User: The target is a DUF2851 domain-containing protein from the Chryseobacterium group: MAESLDFITVNKIRQNLTQLEALFFGMSGWLKNPEDEQMKVWKREFDFLSAKFNLPQITFNPKFSKLRPPNFPTIRLSQLASLYHLNQNLFSKLISAKKITQIYEIFENVKASEYWNNRFNFGKISPVKGEKALTKDFVDLVLINAILPVKYTYHKNFNENINDEILDFYRNISPEKNTVIEGWKSLKIPVESALESQALLFHHKNYCQRKDCLNCGIGLQLLKK

The starting minibinder is: LREFPDSDDDDFEDLLEAGRPFGAAGRTVARTFRRAKRRGLSPDAFLFEVLREFFEQPERFFN

Folding the sequences together gives this model.
Amino acid sequence: MAESLDFITVNKIRQNLTQLEALFFGMSGWLKNPEDEQMKVWKREFDFLSAKFNLPQITFNPKFSKLRPPNFPTIRLSQLASLYHLNQNLFSKLISAKKITQIYEIFENVKASEYWNNRFNFGKISPVKGEKALTKDFVDLVLINAILPVKYTYHKNFNENINDEILDFYRNISPEKNTVIEGWKSLKIPVESALESQALLFHHKNYCQRKDCLNCGIGLQLLKK
Amino acid sequence: LREFPDSDDDDFEDLLEAGRPFGAAGRTVARTFRRAKRRGLSPDAFLFEVLREFFEQPERFFN
């Protein structure tokens, strides 16, 4: 999606899901050659929005070679449009949230639009049918890597210390699942939340990958044997 | 036998106090925040820039 997309435009049209999707798909360069009736609808809406808001002309060719399961950019932008359409005060809700359940409620009904129920790409019917809601695993990654860093950064800018609150959020998220965390678990280190998995991923990156075992508490314990 | 230290919580708290939490995610969000401030963008716009980047390219946030 083009870097020049202004949130002011998004905010003005977010009550209309079809226009919001048209804006995102159009600013990604995906509507230049519409192939089906729904794409023609999105292109007409995007052409209207482009004229109304003086949107920059899209001159780049989109890169469909980066479509990778389970992260299809088409589905993700439709889900992002749904998130902003369903939540007219999204930033305020996220910044004021004190408990993780308040955040999970924000994402509960977020799903790609009906067009995507049987498609992963424009104009191509897939054999798999079903609503493409945000999975709990993806919502957890959004929390870990985007929402909680944003909450921290925003409050720190106003000299507001929310460290204990942030730590509590991480304690209530399932641990990340990857080969690094699996390695730590095989060494019998307990990993019960995203708090532990984040700390271990940081440890791995800053000590283990740098081969700095002499400054690592775990490395020093192993050497004492 | 000595057990591994139960220090993962302490490491994360130290990261928060140093102002560099979350590794790659923290750096990406901090960079986006500085850019948003330079451009006079609202906090809502700052959140949108982070979320659009994560939804399109989540791998940029992973350690």

Where do they meet?

Model: The binder's third helix lies against a hydrophobic target surface including F7, Y84, F91, F138 and V150, while its first helix and the following loop reach target Y152 and Y170. All structures and binding effects here are computed, not measured.

User: The first candidate has binder mutations F4E, D9I, V29I and N63Q. F4 touches target I189, D9 target L195, and V29 target P149 and V150. Is association predicted to weaken or strengthen?

Model: To weaken greatly. I29 keeps its partners, but positions 4 and 9 lose theirs and the first helix sheds other contacts, which may explain the drop.

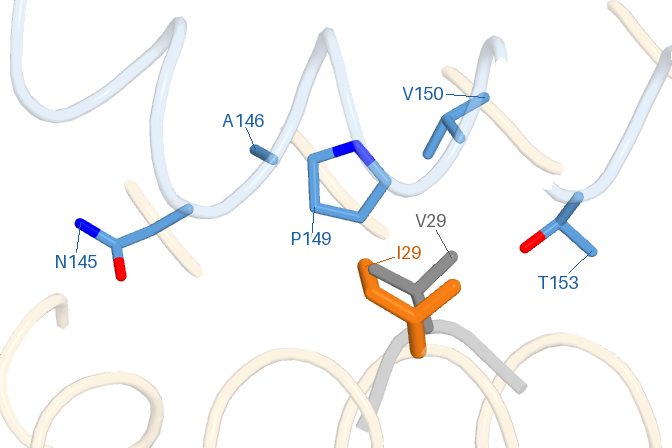
V29I near target P149 and V150, with the old side chain gray, the new orange and target residues blue. These views use one predicted model apiece and draw its polar contacts as dashes; the text follows the consensus of the predictions, so the two can differ.

User: D8 grazes target A199; R52 touches target M1 and hydrogen-bonds to A2's backbone. Weaker or stronger with D8Y and R52M?

Model: Neither, as predicted, so the start remains the current lead. Y8 reaches target I189 and L200, and M52 target F24, L77 and L80. Lost hydrogen bonds to the target's N-terminus may offset that packing.

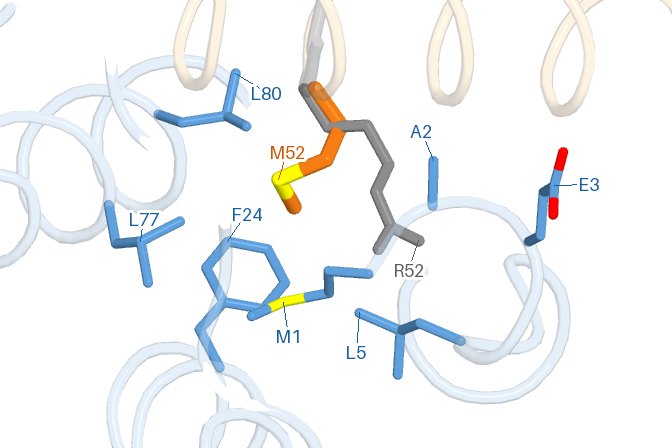
R52M among target M1, F24, L77 and L80.

User: Do D11S, L15F, G19K and F55H make a better binder? L15 meets target F202, and F55 nestles among target L80, L134, F138 and V142.

Model: No, a poorer one is predicted. The binder shifts, F15 loses contact, and H55 gives up target L134 and V142. Histidine is probably too small and polar there.

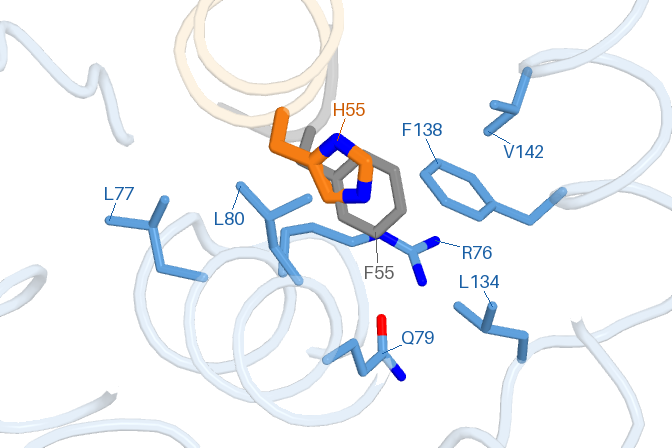
F55H beside target R76, L80 and F138.

User: P5 brushes target Q221, while D11 has no stable partner. Is P5A with D11E stronger, weaker or unchanged?

Model: Predicted binding is unchanged, so neither is kept. A5 meets target P190, and E11 only skims the surface, suggesting peripheral roles.

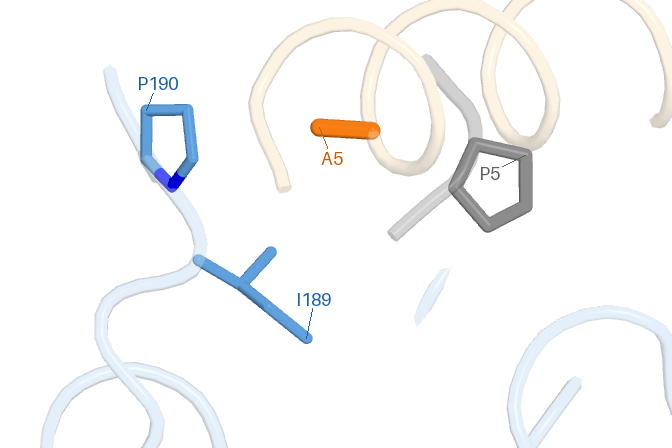
P5A near target I189 and P190, with the old binder overlaid on the new pose.

User: What do E13D, A45I, F48V and L51F do to association? F48 contacts target L5, F7, V10, F24 and Y84; L51 touches only Y84.

Model: They sharply weaken it in the prediction. V48 retains only target F7 and Y84, and the binder shifts. F51 gains many hydrophobic neighbors, but apparently cannot compensate.

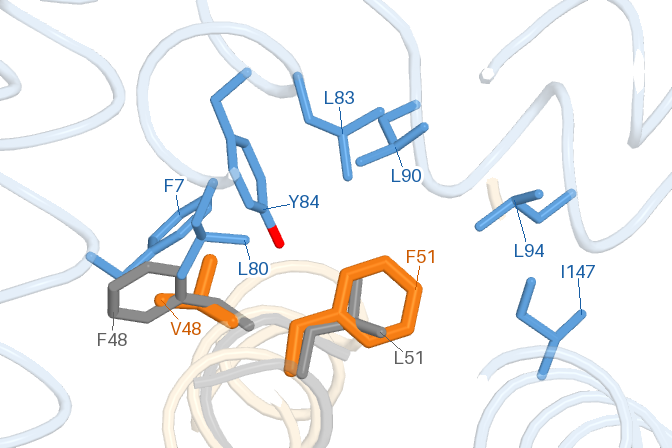
L51F and F48V among target F7, L80, Y84 and L94.

User: L47 rests against target L90, F91, L94 and V150, and F61 against target N145. Weaker or stronger with L47E and F61L?

Model: Weaker, as modelled. In a shifted pose, E47 hydrogen-bonds to target Y84 but loses L94 and V150. Placing a charge in this oily patch probably costs more than L61's added packing returns.

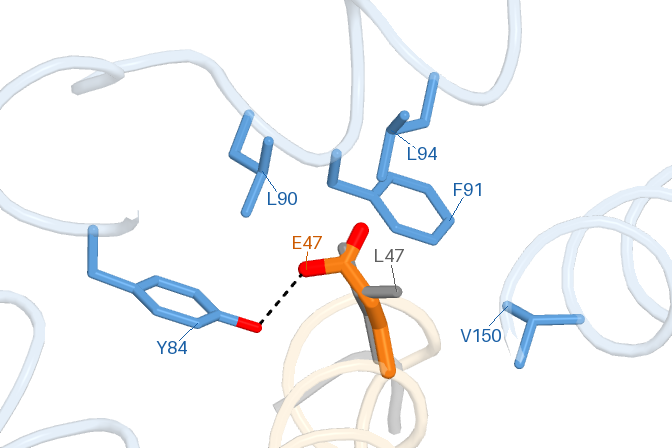
L47E beside target Y84, L90 and F91.

User: Do F4L, F12E, F22Q and F61W beat the current lead? F12 touches target L167, Y170 and L195; F22 touches target P149, Y152, I166 and Y170.

Model: No, predicted binding is on par, and the lead stays. The binder repositions, L4 and E12 lose contact, and Q22 moves to target F202. The contacts don't explain why so much loss is tolerated.

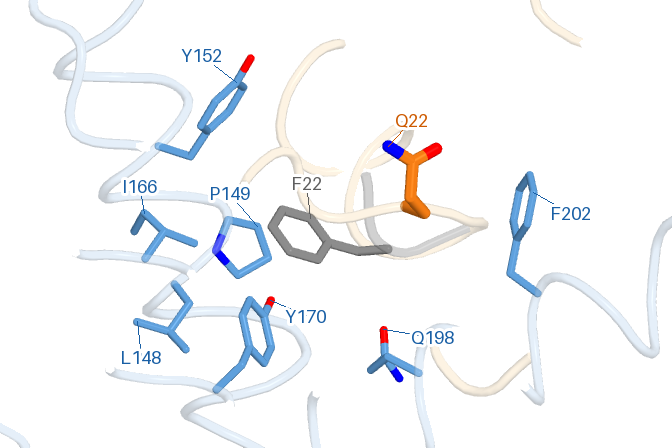
F22Q with target Y152, Y170 and F202.

User: How would you classify F46Q with F61Q? F46 covers target V150 and T153, and F61 meets target N145.

Model: As a much weaker predicted binder. Neither glutamine holds a contact, and the pose changes. Flexible polar amides seem poor substitutes for this pair of rings.

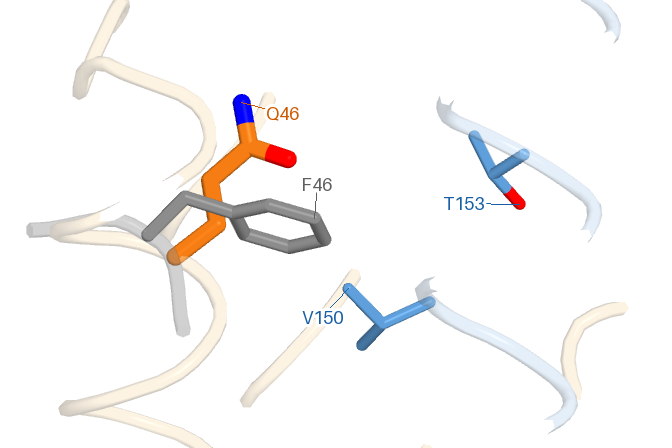
F46Q near target V150 and T153.

User: D14 has no stable partner, and G19 grazes target Y152 and K156. Do D14E and G19L weaken or strengthen association?

Model: They strengthen predicted association, and this becomes the current lead. E14 forms a salt bridge with target K156, and L19 lies against target Y152; longer reach plausibly helps both. Binder R2 also engages target F158 and E160, while F12 leaves target L167 and Y170.

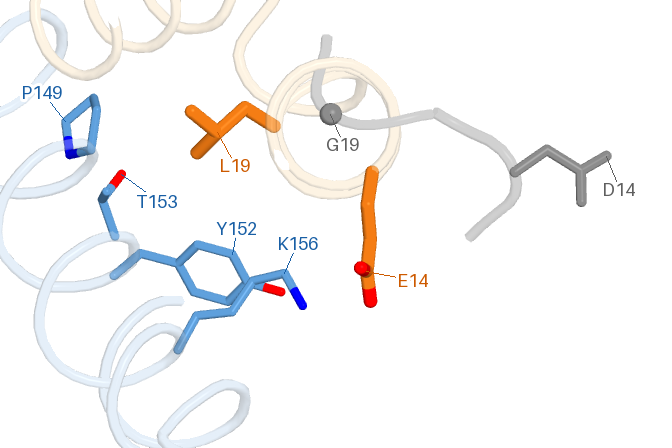
G19L and D14E near target Y152 and K156, with the old binder overlaid on the new pose.

User: Weaker or stronger with L1V, E3P, L16E and T32L? L1 now touches target F91, E3 brushes target F158, and the others lack steady partners.

Model: Stronger, by prediction, so all four carry forward. Their own contacts hardly change, but binder P5 gains target N157 and A18 gains target Y152. The benefit may be indirect, perhaps from proline stiffening the tail.

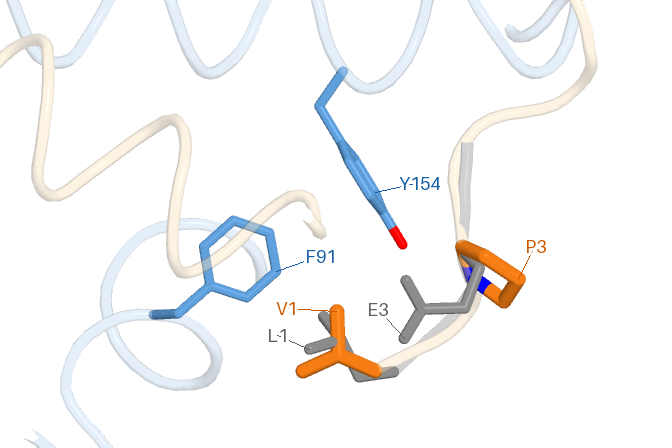
L1V and E3P near target F91 and Y154.

User: Is a candidate with R2W, A18Y, V29H and D44W better than that lead? R2 hydrogen-bonds to target Y154 and pairs with E160; V29 touches target P149.

Model: No, it is predicted to bind far worse. H29 adds a hydrogen bond to target T153, but W2 detaches and neighboring tail contacts disappear. Losing arginine's polar anchoring is a likely contributor.

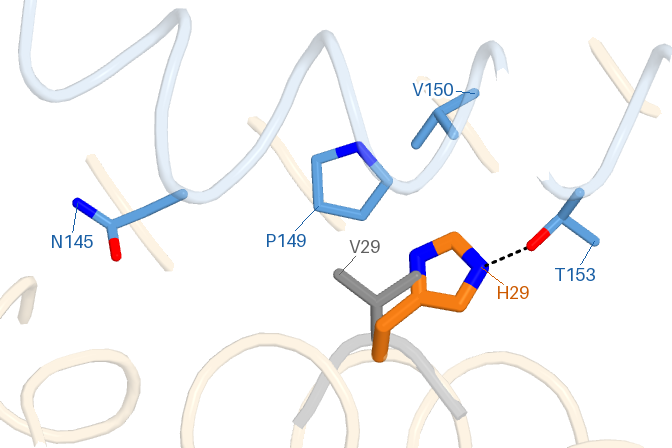
V29H beside target P149, V150 and T153.

User: Where do A18F, L19D, R35L and R52Y fall: stronger, weaker or unchanged? L19 touches target Y152, R35 pairs with target E3, and R52 holds target M1 and A2.

Model: Weaker, as computed. Y52 finds target F24 and hydrogen-bonds to S28, but D19 and L35 lose their partners and E14's salt bridge breaks. Those losses probably dominate.

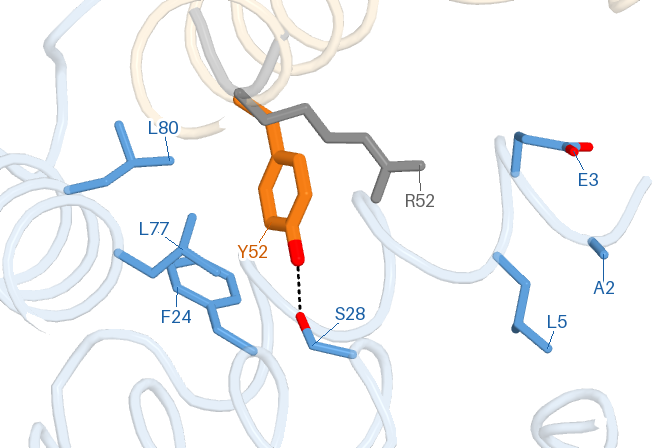
R52Y among target F24, S28, L77 and L80.

User: How do F22Y, F46I, L47I and F62M affect association? Their present target partners include I166, V150, L94 and N145, respectively.

Model: Predicted association falls steeply. Each of those contacts is lost, leaving I46 without a steady partner. Side-chain shape seems to matter beyond hydrophobicity, though no single mutation can be blamed.

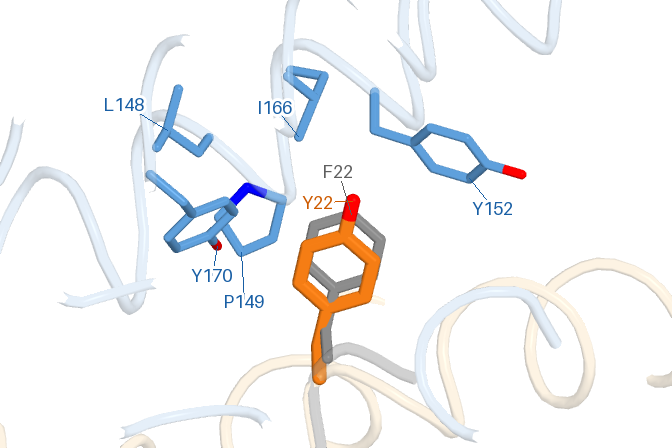
F22Y among target P149, Y152, I166 and Y170.

User: Weaker or stronger with F4I, P21G, R52M and N63I? F4 now lies against target Y154 and N157, and R52 still holds the target's N-terminus.

Model: Weaker in the prediction. M52 and I63 add packing, but I4 disengages and E14's salt bridge goes. R52M appeared earlier in a neutral candidate, so suspicion falls more on the lost ring or a helix-loosening glycine.

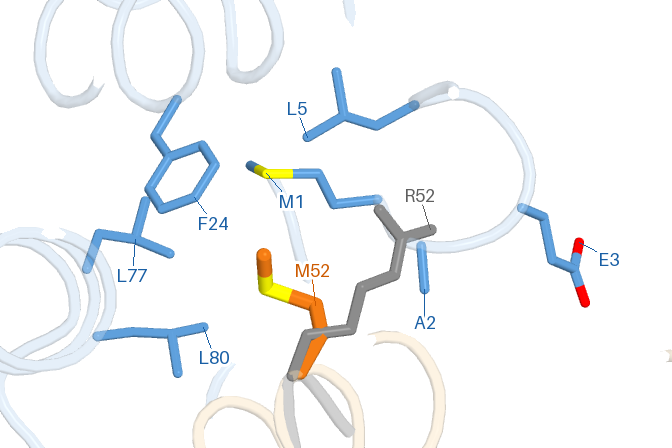
R52M near target M1, A2, F24 and L80.

User: Do P5L, A18Y, R39Q and R52L improve on the current lead? P5 touches target N157 and F158, A18 target Y152 and K156, and R52 target M1 and A2.

Model: No, poorer binding is expected. Binder L5 and Y18 keep those partners, but L52 loses the hydrogen bond to target A2, and E14 parts from target K156. These polar losses may be responsible.

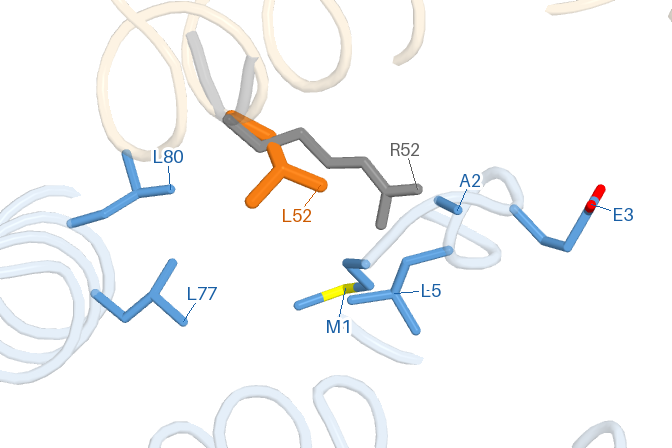
R52L near target M1, A2 and L80.

User: How would you classify P5D with L19R? P5 sits against target N157 and F158, and L19 against target Y152.

Model: As a weaker predicted binder. D5 only grazes its partners, R19 has none, and E14's salt bridge disappears. Charged side chains seem ill suited to these largely aromatic surfaces.

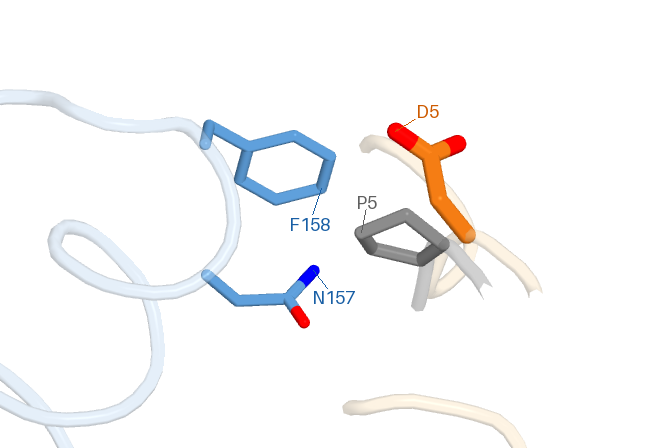
P5D beside target N157 and F158.

User: Which design is best overall?

Model: The one carrying L1V, E3P, D14E, L16E, G19L and T32L. It is predicted to bind better than the start, with a confidently modelled interface: VRPFPDSDDDDFEELEEALRPFGAAGRTVARLFRRAKRRGLSPDAFLFEVLREFFEQPERFFN

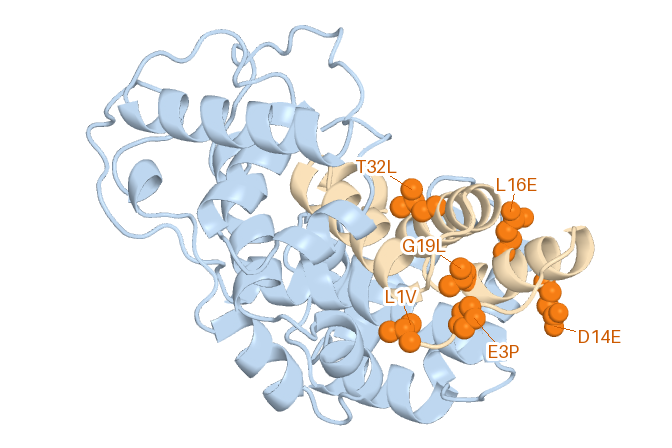
The final complex, with the target pale blue, the binder pale orange and side chains changed from the start as orange spheres.

User: What does this target want from a binder?

Model: The predictions favor a hydrophobic third helix, with phenylalanines at binder positions 46, 48 and 55 and leucine at 47. Binder F54 also packs broadly, though no mutation probes it.

Around that core, they favor binder E14 reaching target K156, a nonpolar L19 against target Y152, and a tail that places R2 by target E160 and F4 and P5 along target Y154, N157 and F158.

They disfavor smaller or more polar replacements for the core rings, charge at binder positions 19 or 47, and extra packing gained at the expense of salt bridges. Because the mutations come in groups, each single-position preference remains an inference.